Our target was a tyrosine specific protein phosphatases domain-containing protein from Frankiaceae.

Target sequence: MTSLTDPTEAAGAGSAPPLEAPAPPDVAGLVNLRDVGGMTTADGRRTRPGVLYRSEMPKVGDRPPPASTTWPPRTVIDLRSAVERGPDPHPLAALGAEIRVFPLLGDDAAPGRHTVASGAMEAGLQALYVAMVEHAAPQLAGIVDVVAEAPGPVLVHCAAGKDRTGVTIAVLLRLAGVVERDVLDDYAATEQNMRGVIKRLKGHALLPGVSDPERGRELVKTSVAAAEAVIATTDAHPGGVVGWVRDHGAREDSIRRWRERILA

Starting minibinder: MTFEELVERAERRIREKYGELIKSLNKSEKKVIGLLKALMLLQLFAGWLMTDDDEELEKFADKVMDEFDKAVKEFLEERKR

Computed backbone of the complex, before any changes:
Amino acid sequence: MTSLTDPTEAAGAGSAPPLEAPAPPDVAGLVNLRDVGGMTTADGRRTRPGVLYRSEMPKVGDRPPPASTTWPPRTVIDLRSAVERGPDPHPLAALGAEIRVFPLLGDDAAPGRHTVASGAMEAGLQALYVAMVEHAAPQLAGIVDVVAEAPGPVLVHCAAGKDRTGVTIAVLLRLAGVVERDVLDDYAATEQNMRGVIKRLKGHALLPGVSDPERGRELVKTSVAAAEAVIATTDAHPGGVVGWVRDHGAREDSIRRWRERILA
Amino acid sequence: MTFEELVERAERRIREKYGELIKSLNKSEKKVIGLLKALMLLQLFAGWLMTDDDEELEKFADKVMDEFDKAVKEFLEERKR
């Protein structure tokens, strides 16, 4: 007995023309999609499955995830800049998802605000992530309000689902009280998926920066130290991560409602 | 277009427009420019992942560079004090 996959769809991948059908099974669907359910809080609770997902950029024609995943999400948080989004509708809007845009990079992440670099004077990915958090702090605070109120499941994504998504998910999980180890483990899990993300989005698995392998590796690797720096930055703020999101505009009741929603 | 070619295009534009300015900056200010360049690289990588059309990618890169120019201008306005 083979997989529970529809035999017509499997056979159709080899015989159905691409013009009429979703992408063939060999180009598949999301490869960096995860449910952040089942993570542990310091007070012994766990995050609920079916509430918060993360991924790379969805594409038109993506095969849906396995039936155990509630899909499509009801709400999508798109972290991409206006330049990245372009004029086309979001692929999941056609499936009924409400698209909420919260850019973390570029001018539209902080319109009319100067770029802040004070806490990001250190080198490397640590400095980059801390700068991203500081630059887009009001966007991150607005995301807290969305995950507290909007119909779930909620999907958070950027292009690759690594950096902007990693920062956002880390803040949301720490706000819920998820232990740092589980947050870092989830962030690091992206690294094993990056070749698949590149293959899916570019059509080949070649790493960027072939003539400079160090640059290419930085774009596809995770850095636990960079994620730690984000957590440390928000923890060091008066009132911790709760104070941090509140001071940047999150509504007081959103934090409570987020915890109620995400914790079993 | 390879990502290396995309990056070189952006770095050449920075050298041509800001090379003399960057030489005049102190160590701390150079770090700010370095960080803005790193943020730009993340955006360029995102665009490179999303399209194989060279004309679209070049237009995307130009827009990313316009945002970089704006950030540098804002940084320079702040340092005037």
């Amino acid at each position: 007995m083979t997989s529970l996959t529809d035999p017509t769809e499997a056979a159709g991948a080899g015989s159905a023309p691409p013009l009429e059908a979703p992408a063939p099974p060999d180009v598949a669907g999301l490869v960096n999609l995860r449910d952040v359910g089942g993570m542990t809080t310091a007070d012994g609770r766990r995050t609920r499955p079916g509430v918060l997902y993360r991924s790379e950029m969805p594409k038109v024609g993506d095969r849906p995830p396995p039936a155990s995943t509630t899909w499509p999400p009801r709400t999508v948080i798109d972290l991409r800049s206006a330049v990245e989004r372009g004029p086309d509708p979001h692929p999941l809007a056609a499936l009924g998802a409400e698209i909420r845009v919260f850019p973390l990079l570029g001018d539209d992440a902080a319109p009319g605000r100067h770029t802040v670099a004070s806490g990001a004077m250190e080198a490397g990915l640590q400095a980059l992530y801390v700068a991203m958090v500081e630059h887009a702090a009001p966007q991150l605070a607005g995301i807290v309000d969305v995950v507290a109120e909007a119909p779930g499941p909620v999907l958070v994504h950027c292009a690759a689902g690594k950096d902007r998504t990693g920062v956002t998910i880390a803040v949301l999980l720490r706000l819920a009280g998820v232990v740092e180890r589980d947050v870092l483990d989830d962030y690091a899990a992206t690294e094993q998926n990056m070749r698949g993300v590149i293959k899916r989005l570019k059509g080949h698995a070649l790493l960027p920066g072939v003539s400079d392998p160090e640059r290419g590796r930085e774009l596809v690797k995770t850095s636990v130290a960079a994620a730690e720096a984000v957590i440390a930055t928000t923890d060091a703020h008066p009132g911790g991560v709760v104070g941090w999101v509140r001071d940047h505009g999150a509504r007081e009741d959103s934090i409570r409602r987020w915890r109620e929603r995400i914790l079993a | 277009m390879t990502f290396e070619e995309l990056v070189e295009r952006a770095e050449r534009r920075i050298r041509e427009k800001y090379g003399e300015l960057i030489k005049s900056l102190n160590k701390s200010e150079k770090k700010v420019i370095g960080l803005l360049k790193a943020l730009m690289l993340l955006q360029l990588f995102a665009g490179w992942l999303m399209t194989d059309d060279d004309e679209e990618l070049e237009k995307f890169a130009d827009k990313v560079m316009d945002e970089f120019d704006k950030a540098v201008k804002e940084f320079l306005e702040e340092r005037k004090r």

All the structures and effects on binding described here were predicted by a model, not measured at the bench.

## Round 1: Position 48

We begin in the binder's second helix with W48D, which ranked worse than the starting design. Trp48 had rested against the target's Lys202 and Pro208. Aspartate kept the backbone hydrogen bond to Lys202 and added a salt bridge, but gave up the packing. Apparently, pairing the charges was worth less than covering that surface with a large ring.

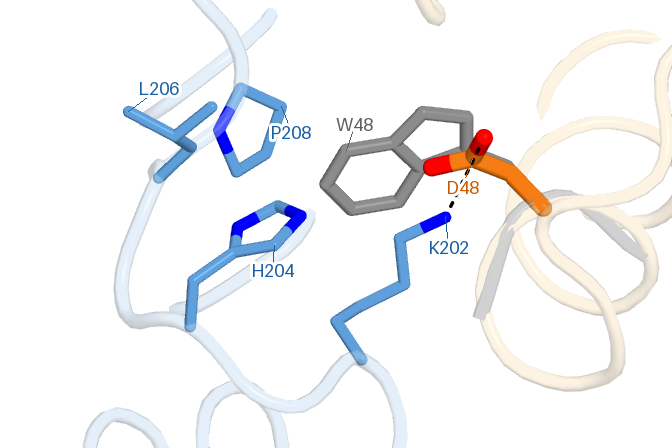
W48D, with the old side chain in gray, the new one in orange, and target residues including Lys202 and Pro208 in blue. Each close-up shows one of several predicted models, with close polar atoms joined by dashes; the description keeps to bonds found in a majority of the models.

## Round 2: Position 38

With A38L, also in the second helix, the modelled interface improved. Alanine had only grazed the target's Leu128, whereas leucine settled against Gly124, Leu128 and Glu218. The larger hydrophobic side chain probably filled unused space, outweighing the loss of binder Glu4's hydrogen bonds to target Ser211. This design became the current lead.

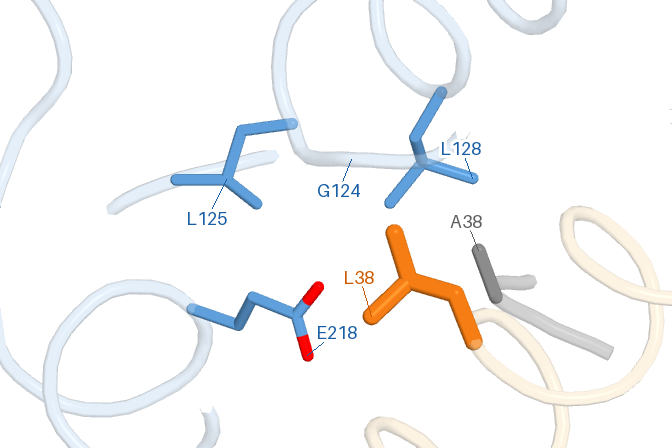
A38L beside target Gly124, Leu125, Leu128 and Glu218.

## Round 3: Position 50

Next came M50Q, at the end of that helix, and it ranked better than the current lead. Methionine had leaned on the target's Met57, while glutamine made a hydrogen bond to target Arg80. The two side chains have similar reach, so the gain plausibly came from offering an amide to a charged neighbour. The replacement was carried forward.

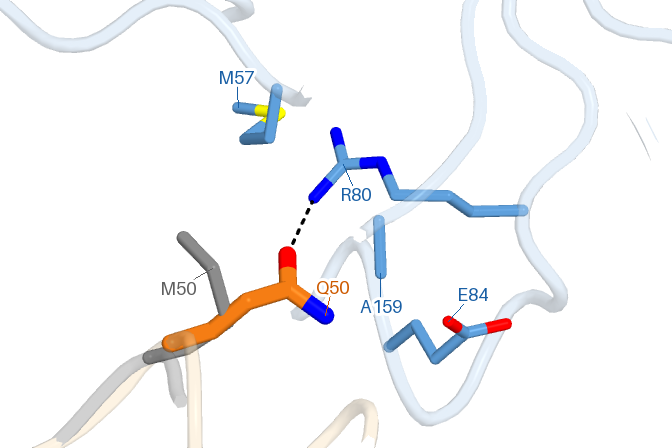
M50Q among target Met57, Arg80, Glu84 and Ala159.

## Round 4: Positions 39 and 49

The second-helix pair L39Y + L49V was predicted to be severely damaging and was dropped. Tyr39 retained leucine's contacts with target Leu105 and Pro111 and also touched Leu128. The shorter Val49 still reached target Leu201, but no longer Ile198. Crowding by the ring or a gap left by valine could have been responsible, but we cannot separate the two.

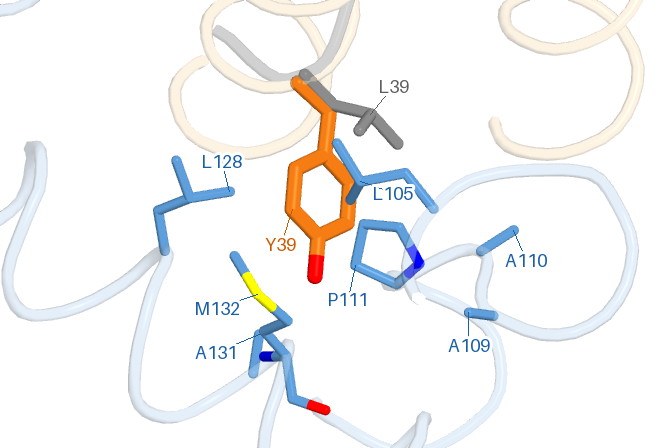
L39Y with nearby target residues, including Leu105, Pro111 and Leu128.

## Round 5: Positions 51 and 73

T51I + K73D, in the loop after the second helix and in the third helix respectively, was expected to help. Yet Ile51 made the same backbone hydrogen bond to target Lys202 as threonine had, and neither residue at 73 held a lasting target contact. Elsewhere, binder Leu35, Phe45 and Leu49 gained packing against target Val116, Met194 and Ala160, respectively. The binder may have settled more snugly, though neither replacement can take the credit alone. Both entered the current lead.

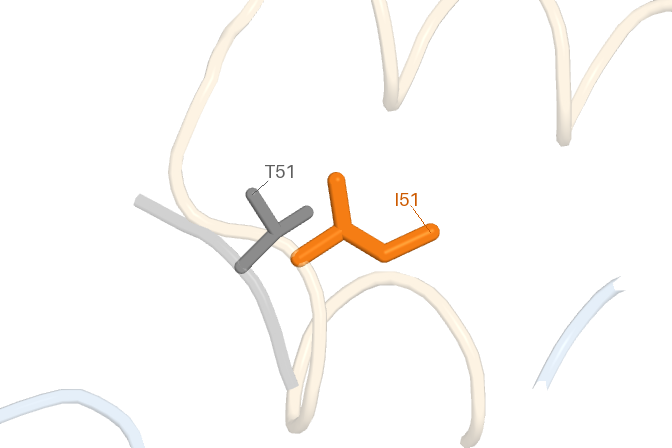
T51I, with no target residue near enough to be drawn.

## Round 6: Positions 7 and 41

The ranking hardly moved with V7L + L41I, in the first and second helices. Val7 had touched the target's Arg215, a contact that leucine did not maintain. Ile41, meanwhile, sat against target Leu219, which Leu41 had merely brushed. Gain and loss may have cancelled, and the current lead stayed as it was.

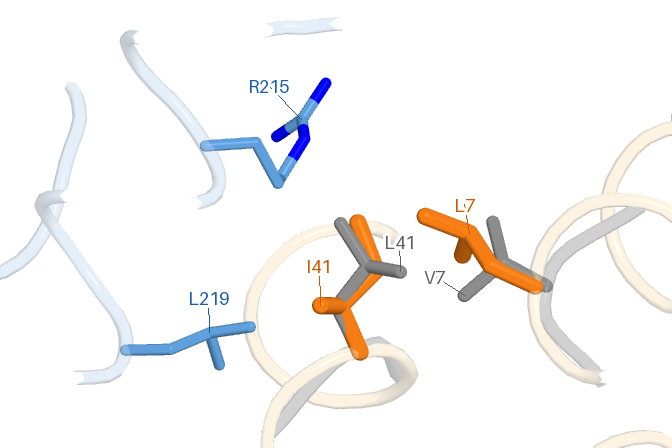
V7L + L41I near target Arg215 and Leu219.

## Round 7: Position 50 again

Q50M put methionine back at the end of the second helix, and the modelled interface deteriorated. In the current lead, Gln50 formed hydrogen bonds with the target's Arg80 and Glu84. Methionine touched a broader patch of the target, spanning Met57, Arg80, Glu84, Ala159 and Leu201, but supplied neither bond. We have now seen this exchange in both directions, and each suggested that polar pairing mattered more here than packing. Glutamine stayed.

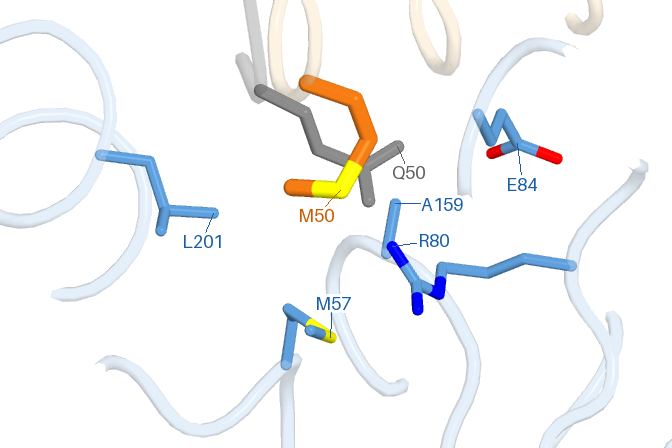
Q50M among target Met57, Arg80, Glu84, Ala159 and Leu201.

## Round 8: Positions 60 and 74

In the third helix, F60V + E74D was predicted to be tolerated, without benefit. Phe60 had covered target Val83 and Glu84, while valine reached only Val83. Asp74 lost the backbone hydrogen bond that had joined Glu74 to target Arg113. Those contacts seemed to contribute little, and the pair was not adopted.

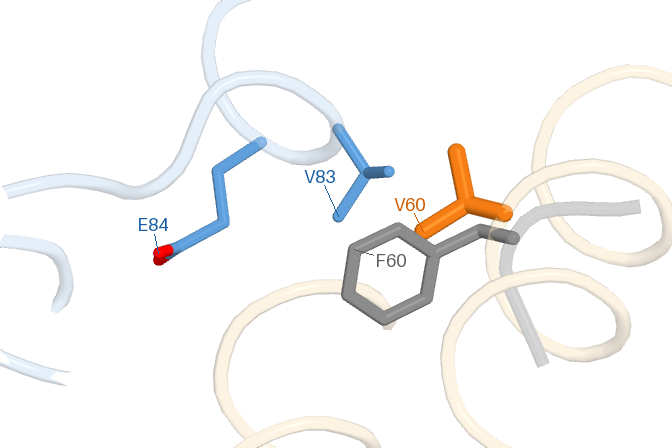
F60V beside target Val83 and Glu84.

## Round 9: Position 32

V32M, early in the second helix, ranked about level with the current lead. Valine had lain against target Ala117, and the longer methionine met Arg113 instead. This looked like an even trade of contacts, and valine remained.

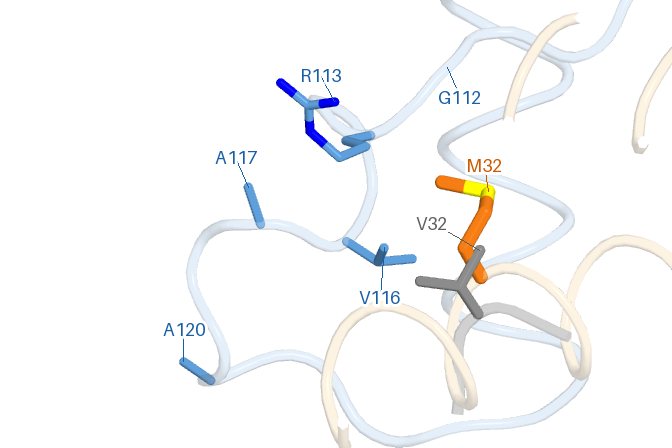
V32M with target residues including Arg113, Val116 and Ala117.

## Round 10: Position 78

E78R reversed a charge near the end of the third helix and left the ranking essentially unchanged. Glu78 had formed a salt bridge with target Arg113, so arginine brought like charges together. Why was there no penalty? The contacts alone did not say, although water can screen such charges and long side chains can bend away. The replacement was not kept.

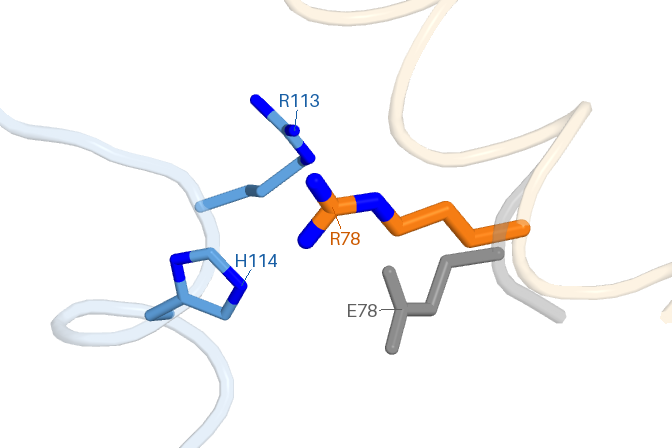
E78R near target Arg113 and His114.

## Round 11: Positions 4 and 46

E4K + A46I, in the first and second helices, was expected to hurt badly. Lys4 touched target Ser211 without glutamate's hydrogen bond. Ala46 had sat just within reach of target Glu84, Ala159 and Arg164, and isoleucine pressed against Glu84. Binder Leu38, Leu39 and Leu49 each lost some packing as well.

Because Round 2 had improved despite losing the Ser211 bonds, the bulky branch at 46 was the likelier cause, perhaps disturbing how the helix sat. Neither replacement was tested alone, however, and both were discarded.

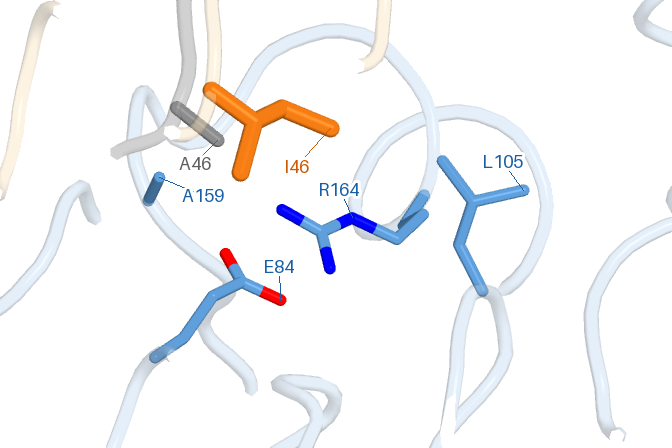
A46I among target Glu84, Leu105, Ala159 and Arg164.

## Round 12: Positions 51 and 74

For I51V + E74L, in the loop and the third helix, the prediction was neutral. Val51 preserved the backbone hydrogen bond to target Lys202, as threonine and isoleucine had, which made sense for a bond that did not use the binder's side chain. Leu74 gave up the bond to target Arg113 and only skimmed Ala110, again suggesting a minor role for that position. The current lead was retained.

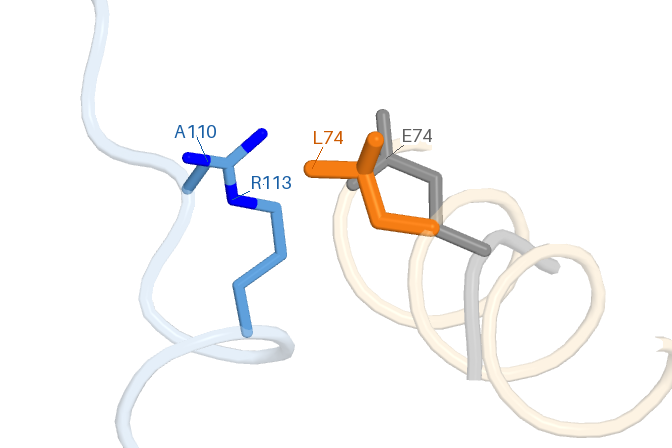
E74L near target Ala110 and Arg113.

## Round 13: Positions 48 and 49

Back in the second helix, W48F + L49Y ranked far worse. Trp48 had lain against target Ile198, Lys202 and Ala205, whereas phenylalanine touched Leu201 and Lys202 and lost the backbone hydrogen bond to the latter. Tyr49 left leucine's target partners Ala160 and Ile198, and formed hydrogen bonds with target Arg200 and the backbone of Met57.

Notice that the whole binder also shifted. The new bonds may therefore have reflected a helix displaced from its seat, though either replacement could have caused that. Neither was kept.

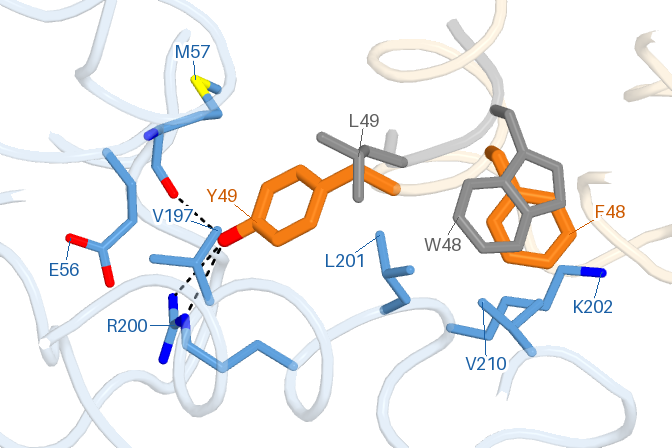
W48F + L49Y with target residues including Met57, Arg200, Leu201 and Lys202.

## Round 14: Positions 52 and 75

D52T + F75M, in the loop and the third helix, was predicted to be tolerated but no better. Thr52 lost aspartate's salt bridge to target Lys202, and Met75 lost phenylalanine's contact with target Arg113. New contacts from binder Ser28 and Lys31 to target Ala117 and Val116, respectively, may have compensated. The pair was left behind.

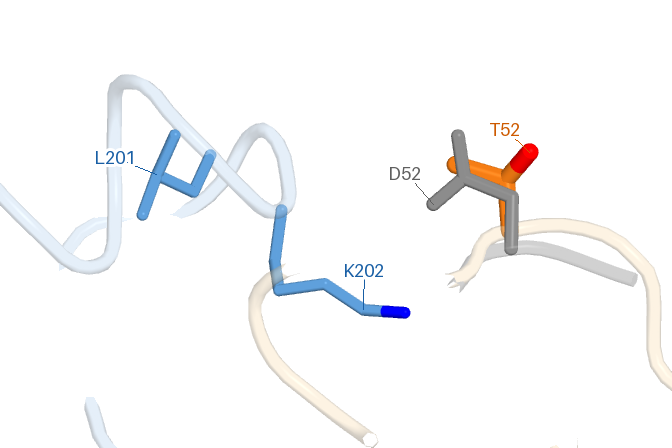
D52T beside target Leu201 and Lys202.

## What the predictions favored

The best design carried A38L + M50Q + T51I + K73D. It ranked far better than the start, with a confidently predicted interface.

Final sequence: MTFEELVERAERRIREKYGELIKSLNKSEKKVIGLLKLLMLLQLFAGWLQIDDDEELEKFADKVMDEFDKAVDEFLEERKR

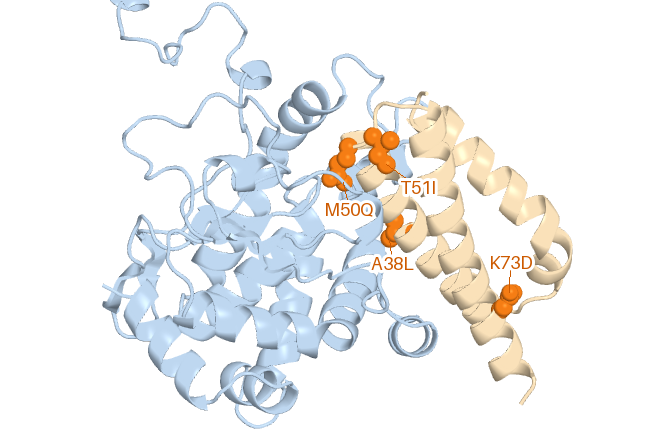
The final complex, with the target in pale blue, the binder in pale orange, and side chains that differ from the start as orange spheres.

So what did this target want? The predictions favored a hydrophobic face on the binder's second helix, with Leu38, Leu39 and Leu42 around target Leu128, and Phe45, Trp48 and Leu49 around target Ile198. Single replacements gave the clearest preferences: a space-filling leucine over alanine at 38, a broad tryptophan over aspartate at 48, and a hydrogen-bonding glutamine over methionine at 50, facing target Arg80 and Glu84.

The third helix's contacts with target Arg113 looked negotiable, but the second helix's central contacts were less forgiving. With the caution that these were tried only in pairs, the predictions argued against tyrosine at 39, a bulky branch at 46, a smaller ring at 48, and either shrinking Leu49 to valine or enlarging it to tyrosine.